# Mutational analysis of a nanobody designed against ribosomal protein bS16

Target, small ribosomal subunit protein bS16 from Myxococcia: MTTIRLRRSGGRNEPYYQVVVADSRRARNGRCLEQLGHYAPRGSKSFAIDRERLAFWVQRGARLSRTVAELVARHPAPTEAPAASAAPAAQG

Starting nanobody (VHH): QVQLQESGGGLVQAGGSLRLSCAASGNIDEGDFMGWYRQAPGKEREFVAAIGLMGNTLYADSVKGRFTISRDNAKNTVYLQMNSLKPEDTAVYYCASLTYKYWGQGTQVTVSS

Modelled complex:
Amino acid sequence: MTTIRLRRSGGRNEPYYQVVVADSRRARNGRCLEQLGHYAPRGSKSFAIDRERLAFWVQRGARLSRTVAELVARHPAPTEAPAASAAPAAQG
Amino acid sequence: QVQLQESGGGLVQAGGSLRLSCAASGNIDEGDFMGWYRQAPGKEREFVAAIGLMGNTLYADSVKGRFTISRDNAKNTVYLQMNSLKPEDTAVYYCASLTYKYWGQGTQVTVSS
């Protein structure tokens, strides 16, 4: 089973996470299939993710962990100038 | 190829309730989560709620406890029950996937005082 989840990589007092695509059959410290982004919940409080690659894996049956789904939902793709009209233009 | 159609919006007094529906048609290229966003005039679009194929739910803090999302997979339909509505909930509500590949046309919800 392929999942998209956080993998911790920060120090004990400074959590930092990679957003990774992983096969659940591999060990937790094993090689991931792809890194999609990162999340720093303290400090800069940044979240970034490659949404094209996210969509690629989800369309092929990857499942998001609850935490990744929540981060993606709360951080919609950057919008530039703002489109004021109905549904945004195709590229989000 | 997927079309999303929202319904159930309207005008309601504060404290009232509405139930929104989002019917999906066509071949769903399954993103795991489907949900709702809203945009009030002059404001940025914000997340409201989402539900995954396994029934797992996510809510924005501003609606937690008042809104309930549910899903009927046999009908490819997602519902948003909105209770204890406030004027601040006034917005166009959009059904969408979390990957933003599919996006509805929107339904207006207006909550009067």

The site is largely helical. Binder Phe33 (CDR1), Phe47 (framework), Leu58 (CDR2) and Leu98 (CDR3) cover target Ala69, Glu70 and Ala73. Binder Asp29 meets target Gln59, and binder Thr99 meets target Ala55. Binder Tyr100 lies against target Arg51 and Pro76 and hydrogen-bonds to the backbone of target Val72.

All structures are predictions, and every binding outcome is computed from them rather than measured. Each design mutates the running best, initially the starting nanobody. Numbering is sequential along each chain and follows no antibody scheme.

(1) Leu58Asp/Lys101Gln replaces a CDR2 leucine resting on target Ala69 and Glu70 and a CDR3 lysine that grazes target Gln59. The pair is predicted to weaken binding and is dropped. No reliable binding mode emerges. An aspartate beside target Glu70 plausibly trades nonpolar contact for charge repulsion, although the two mutations are not separated.

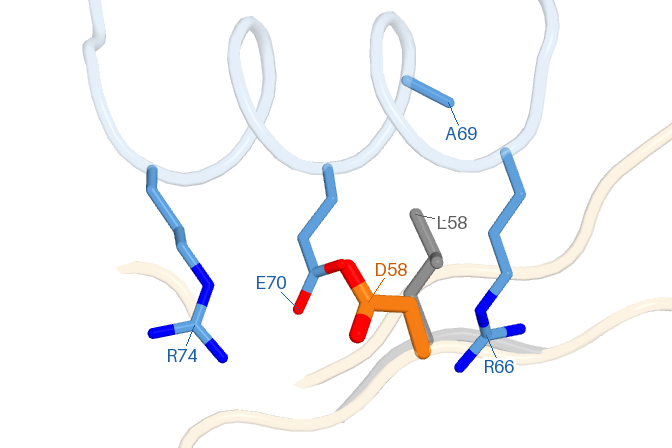
Leu58Asp overlaid on the earlier pose, with the old side chain gray, the new one orange, and target Arg66, Ala69, Glu70 and Arg74 blue. Here and below, any dashes link polar atoms that lie close in one sampled model; a bond that most other predictions lack is treated as absent in the text.

(2) Phe33Tyr adds a hydroxyl to the CDR1 ring that sits on target Ala69. Predicted affinity rises, and this design becomes the running best. Tyr33 keeps that contact and reaches target Leu64, while binder framework Tyr37 gains a hydrogen bond to the backbone of target Ala73. The benefit may be indirect, since the added hydroxyl has no evident bonding partner.

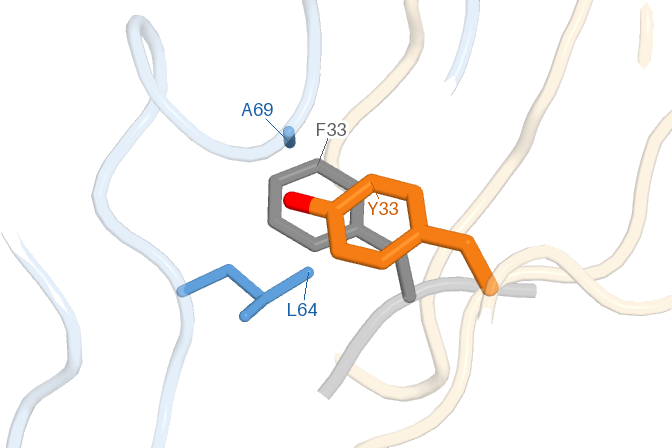
Phe33Tyr with target Leu64 and Ala69.

(3) Leu58Pro alters the CDR2 residue now touching target Arg66, Ala69 and Glu70. The design is expected to be a weaker binder, so leucine stays. Its placement on the target is uncertain. Proline lacks leucine's reach and restricts the backbone, either of which could disturb this part of the interface.

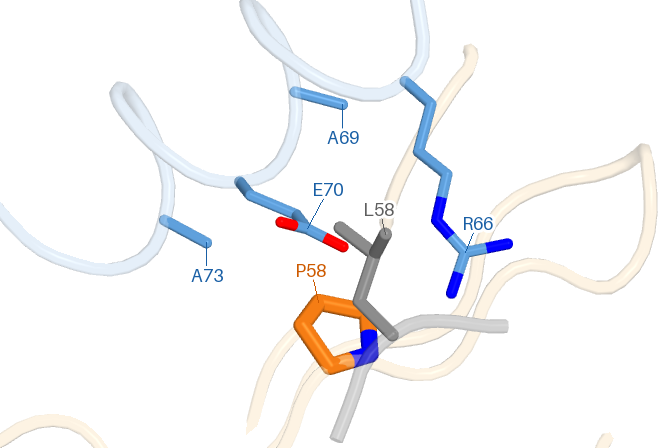
Leu58Pro with target Arg66, Ala69, Glu70 and Ala73.

(4) Asp29Gly/Tyr33Lys changes two CDR1 residues, the first contacting target Val58 and Gln59, the second target Leu64 and Ala69. Predicted affinity falls sharply, and neither mutation is kept. The new contacts cannot be assigned with confidence. Placing a charge on a nonpolar patch is a likely cost, and glycine may also loosen the loop.

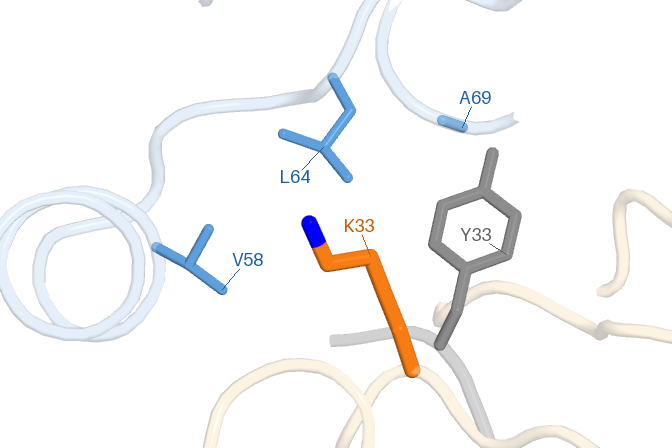
Tyr33Lys overlaid on the earlier pose, with target Val58, Leu64 and Ala69.

(5) Thr99Ile/Lys101Asn acts on CDR3, where the threonine lies against target Leu54, Ala55 and Val58 and the lysine has no consistent partner. The pair is predicted to stabilize the complex and is carried forward. Ile99 retains the threonine's contacts and adds target Leu64, whereas Asn101 only brushes target Ala77. Isoleucine probably suits this hydrophobic patch, but removing the lysine could also contribute.

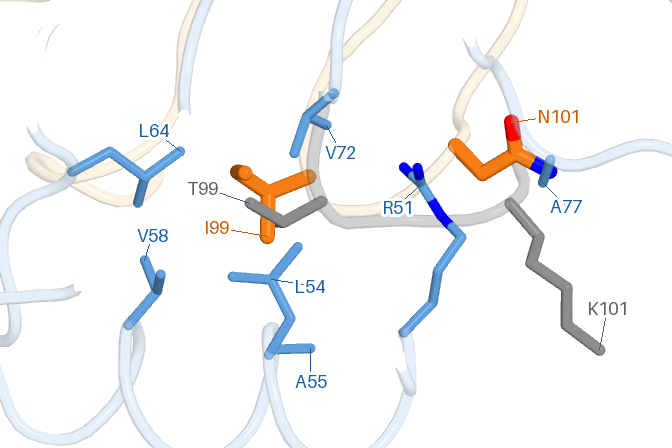
Thr99Ile/Lys101Asn with target Arg51, Leu54, Ala55, Val58, Leu64, Val72 and Ala77.

(6) Glu30Arg/Tyr59Arg/Leu98Gly spans all three CDRs. Binder Glu30 and Tyr59 lightly touch target Arg63 and Arg74, respectively, while Leu98 rests on target Ala73 and bonds through its backbone to target Arg51. The combination is predicted to impair binding and is discarded. The binder shifts, with both new arginines near target arginines, and Gly98 keeps the hydrogen bond but loses the packing. Repulsion from target Arg63 and lost nonpolar contact are both plausible causes.

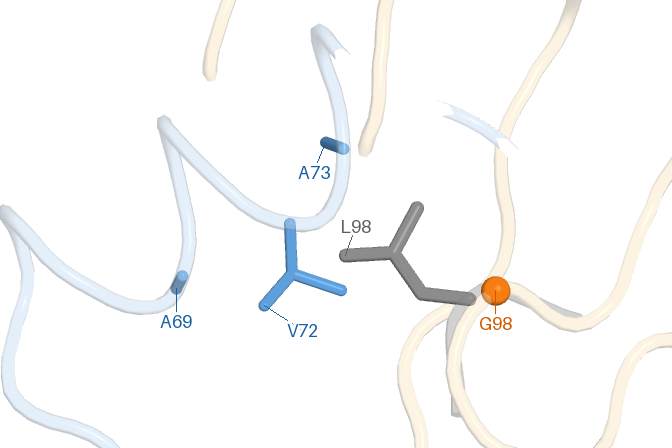
Leu98Gly with target Ala69, Val72 and Ala73.

(7) Tyr33Phe removes the hydroxyl from the CDR1 ring, which in the running best contacts target Ala69. The reversion is predicted to destabilize the complex, and tyrosine is retained. Phe33 touches both target Leu64 and Ala69, so reaching Leu64 cannot by itself account for design 2. Both comparisons favor tyrosine over phenylalanine, for reasons the contacts do not reveal.

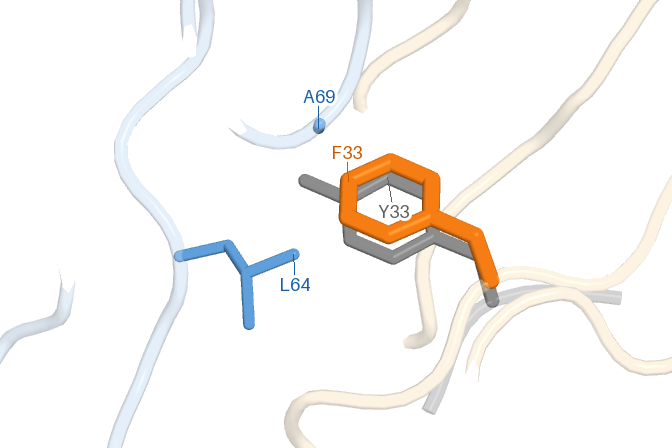
Tyr33Phe with target Leu64 and Ala69.

(8) Tyr33Phe/Leu98Tyr/Ile99Leu combines that reversion over target Ala69 with two CDR3 mutations. Leu98 contacts target Arg51 and Ala73, and Ile99 covers target Leu54, Ala55, Val58 and Leu64. This design is expected to be a much weaker binder and is set aside. It has no well-defined pose. The loss exceeds that from Tyr33Phe alone, suggesting that a bulky ring at 98, altered branching at 99, or both fit poorly.

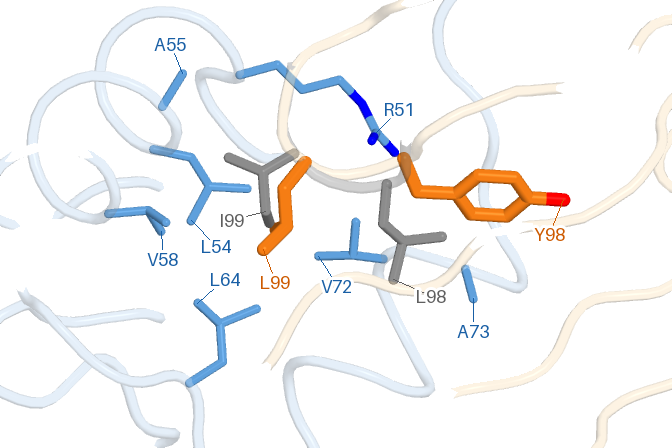
Leu98Tyr/Ile99Leu with target Arg51, Leu54, Ala55, Val58, Leu64, Val72 and Ala73.

(9) Asp32Trp/Tyr100Trp replaces a CDR1 aspartate at the edge of target Val58 and a CDR3 tyrosine now lying on target Ala55 and Gln59. The mutations are predicted to weaken binding greatly, leaving the running best unchanged. The binder cannot be placed reliably. One or both indole rings may be too large to fit against this helix.

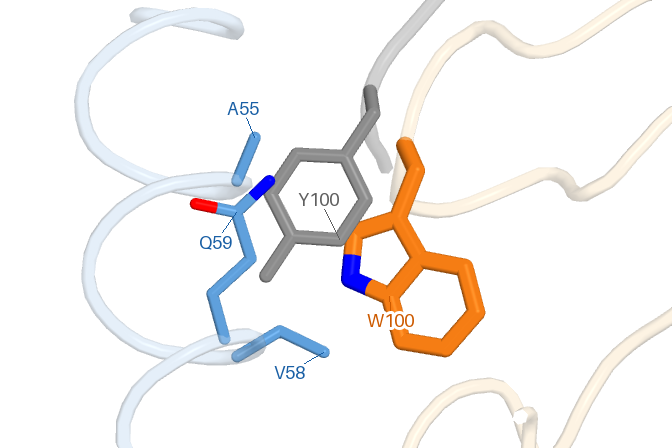
Tyr100Trp with target Ala55, Val58 and Gln59.

(10) Glu30Asp/Leu58Lys/Ile99Val changes one residue in each CDR. Glu30 skims target Arg63, Leu58 meets target Ala69 and Glu70, and Ile99 occupies the patch around target Leu54 and Val58. Predicted affinity falls steeply, and the design is dropped. No dependable pose is available to interpret. Valine may underfill the patch and lysine may substitute poorly for leucine's nonpolar surface, but the individual effects are unresolved.

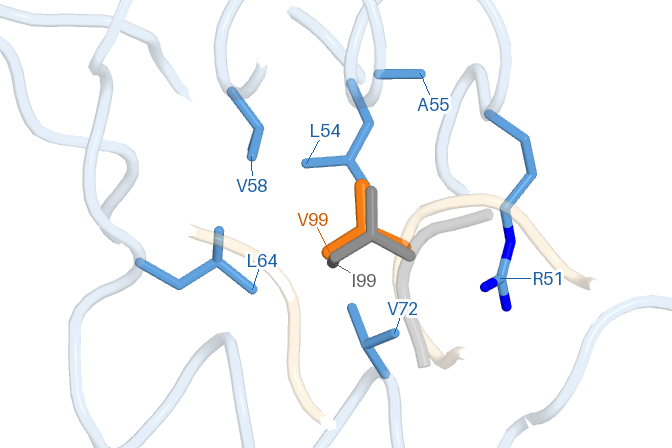
Ile99Val with target Arg51, Leu54, Ala55, Val58, Leu64 and Val72.

(11) Leu98Ser exchanges the CDR3 leucine that contacts target Ala73 and makes a backbone hydrogen bond to target Arg51. The mutation is predicted to impair binding and is not adopted. Ser98 preserves both interactions, so the likely difference is that a small polar side chain buries less hydrophobic surface. This agrees with the result for glycine in design 6.

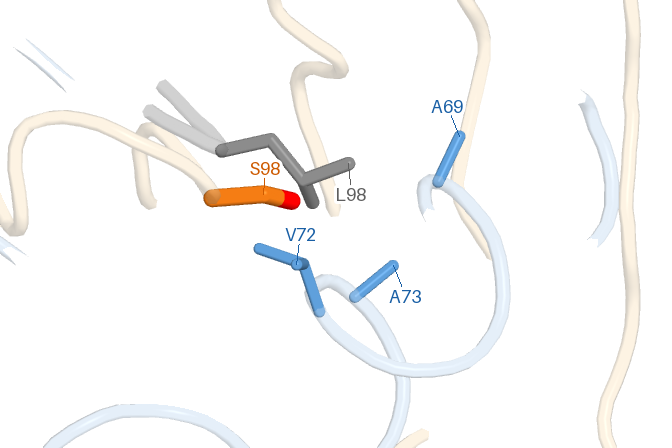
Leu98Ser with target Ala69, Val72 and Ala73.

(12) Tyr100Leu/Asn101Leu replaces the CDR3 ring on target Ala55 and Gln59 and its neighbor, which grazes target Ala77. The pair is predicted to strengthen binding and joins the running best. Leu100 keeps the ring's partners, and Leu101 lightly touches target Arg51, Ala77 and Glu80. Binder Tyr37 and Ile99 lose packing against target Ala73 and Ala55, respectively, so the contacts offer no clear explanation for the gain.

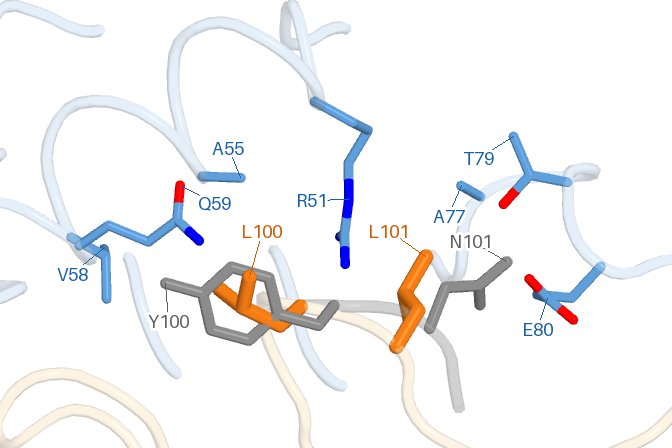
Tyr100Leu/Asn101Leu with target Arg51, Ala55, Gln59, Ala77 and Glu80.

(13) Asp32Tyr puts an aromatic ring at the CDR1 position in marginal contact with target Val58. It is predicted to destabilize the complex severely and is rejected. Tyr32 settles onto that valine and binder Trp103 reaches target Pro76, but the pose shifts. Binder Asp29 leaves target Gln59, Glu30 loses a salt bridge to target Arg63, and binder Thr57 loses a backbone hydrogen bond to target Arg66. Accommodating the ring apparently costs more than it returns.

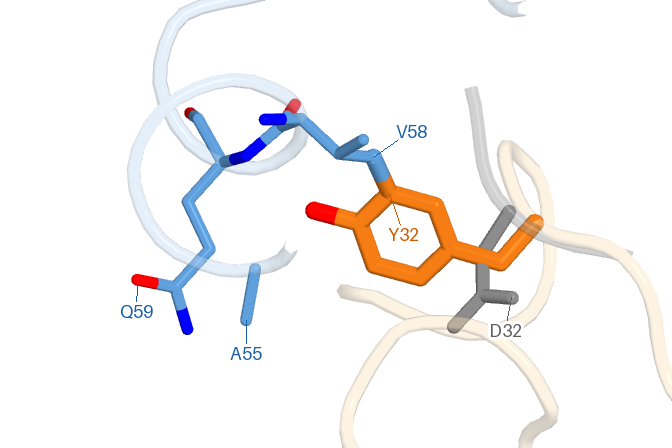
Asp32Tyr with target Ala55, Val58 and Gln59.

(14) Leu58Val/Tyr59Phe/Leu100Asp alters CDR2 and CDR3. Leu58 spans target Arg66, Ala69 and Glu70, the Tyr59 backbone bonds to target Arg74, and Leu100 covers target Ala55 and Gln59. Predicted affinity falls, and the running best stands. Phe59 keeps the backbone bond and Asp100 hydrogen-bonds to target Gln59, but the new valine reaches only target Glu70, and binder Thr57 loses its bond to target Arg66. Reduced nonpolar coverage may outweigh the new polar contact.

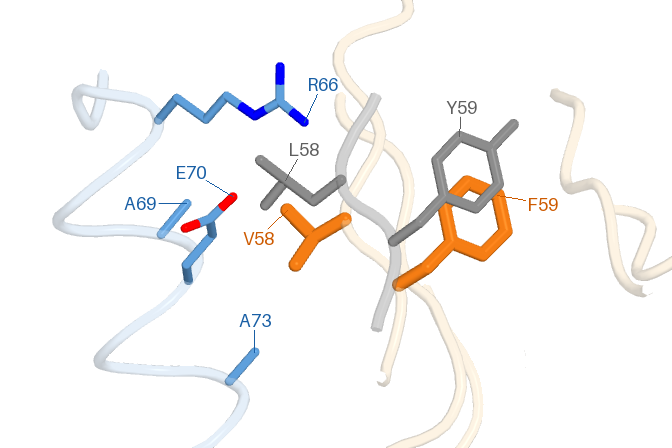
Leu58Val/Tyr59Phe with target Arg66, Ala69, Glu70 and Ala73.

(15) Asp29Ser/Asp32Tyr/Tyr33Leu changes CDR1 residues that respectively contact target Gln59, graze target Val58 and rest on target Ala69. The design is expected to be a stronger binder and becomes the running best. In a shifted pose, Ser29 touches target Ala55 and bonds through its backbone to target Gln59. Tyr32 lies on target Val58 and Leu64 and hydrogen-bonds to the latter's backbone, while Leu33 covers target Ala69 and Val72. The salt bridge to target Arg63 is again lost. The contrast with design 13 suggests that smaller neighbors at 29, 33 or both let the tyrosine seat properly.

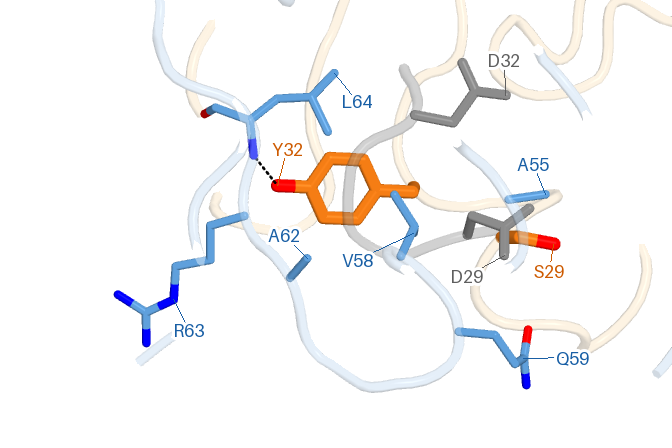
Asp29Ser/Asp32Tyr with target Ala55, Val58, Gln59, Arg63 and Leu64, the earlier binder overlaid on the new pose.

(16) Glu30Leu replaces a CDR1 glutamate that now has no steady partner. The mutation is predicted to weaken binding and is not kept. Leu30 finds no lasting contact either, while binder Ser29 leaves target Ala55 and binder Ile99 loses a backbone hydrogen bond to target Arg51. The effect is probably indirect, perhaps through loop conformation.

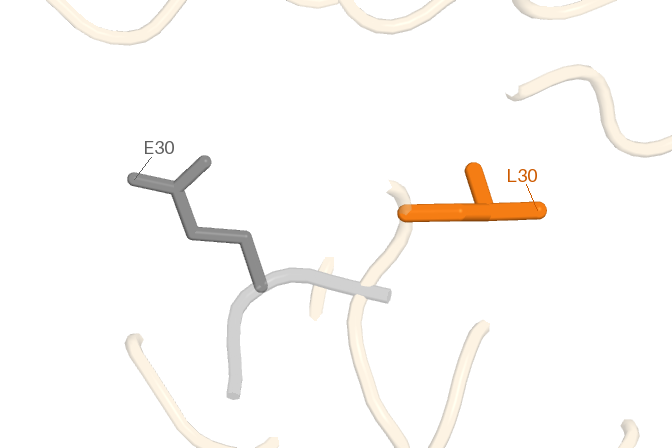
Glu30Leu, with the earlier binder overlaid on the new pose and no target residue near enough to draw.

(17) Glu30Leu/Gly31Leu/Leu98Ile changes two CDR1 residues without consistent contacts and the CDR3 leucine that meets target Arg51 and Ala73. The combination is predicted to improve binding and is retained. Ile98 keeps both interactions and adds target Val72, which binder Leu33 gives up, and binder Leu100 gains target Arg51. Leu30 only brushes target Ala55 and Gln59, and Leu31 has no regular partner. Since Glu30Leu alone is unfavorable, the gain probably involves packing by Ile98, a loop effect of Leu31, or both.

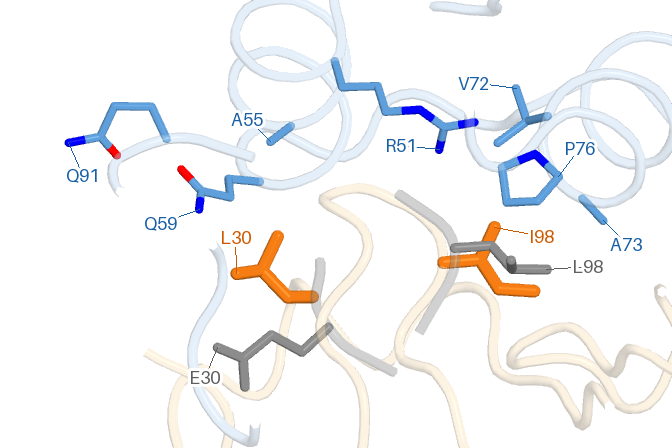
Glu30Leu/Leu98Ile with target Arg51, Ala55, Gln59, Val72 and Ala73.

Design 17 is the best overall and is expected to be a much stronger binder than the starting nanobody, with a confidently predicted interface. It carries Asp29Ser/Glu30Leu/Gly31Leu/Asp32Tyr/Phe33Leu in CDR1 and Leu98Ile/Thr99Ile/Tyr100Leu/Lys101Leu in CDR3.

Final sequence: QVQLQESGGGLVQAGGSLRLSCAASGNISLLYLMGWYRQAPGKEREFVAAIGLMGNTLYADSVKGRFTISRDNAKNTVYLQMNSLKPEDTAVYYCASIILLYWGQGTQVTVSS

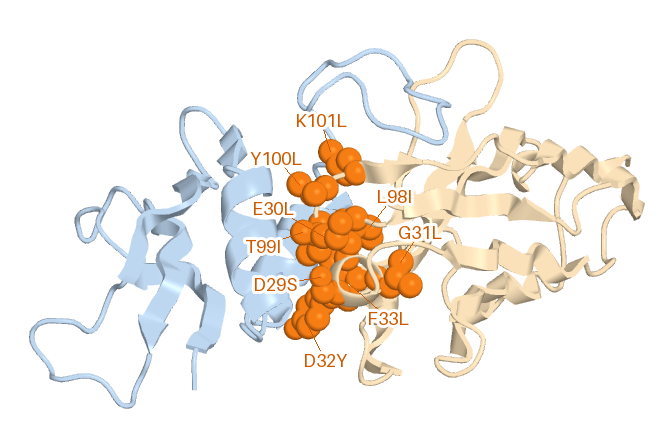
The final complex, with the target pale blue, the binder pale orange and side chains that differ from the start as orange spheres.

The predictions favor a binder that covers this target's helices with medium-sized aliphatic side chains. In CDR3, that means isoleucine at 98 on target Val72 and Ala73, isoleucine at 99 on target Leu54 and Ala55, and leucines at 100 and 101 around target Arg51. In CDR1, they favor tyrosine at 32 against target Val58 and Leu64 when accompanied by serine at 29 and leucine at 33. In CDR2, leucine at 58 remains preferred beside target Glu70. Binder framework Tyr37, Phe47 and Trp103 cover target Ala73, Arg74 and Pro76, and the binder backbone hydrogen-bonds to target Arg51, Arg66 and Arg74.

The predictions disfavor designs with glycine, serine or tyrosine at binder position 98, leucine or valine at 99, aspartate or tryptophan at 100, charged or shorter residues at 58, positive charge at 30 or 33, or a large ring at 32 without neighboring changes. Most of these preferences come from combined mutations, so they apply most securely in the combinations examined.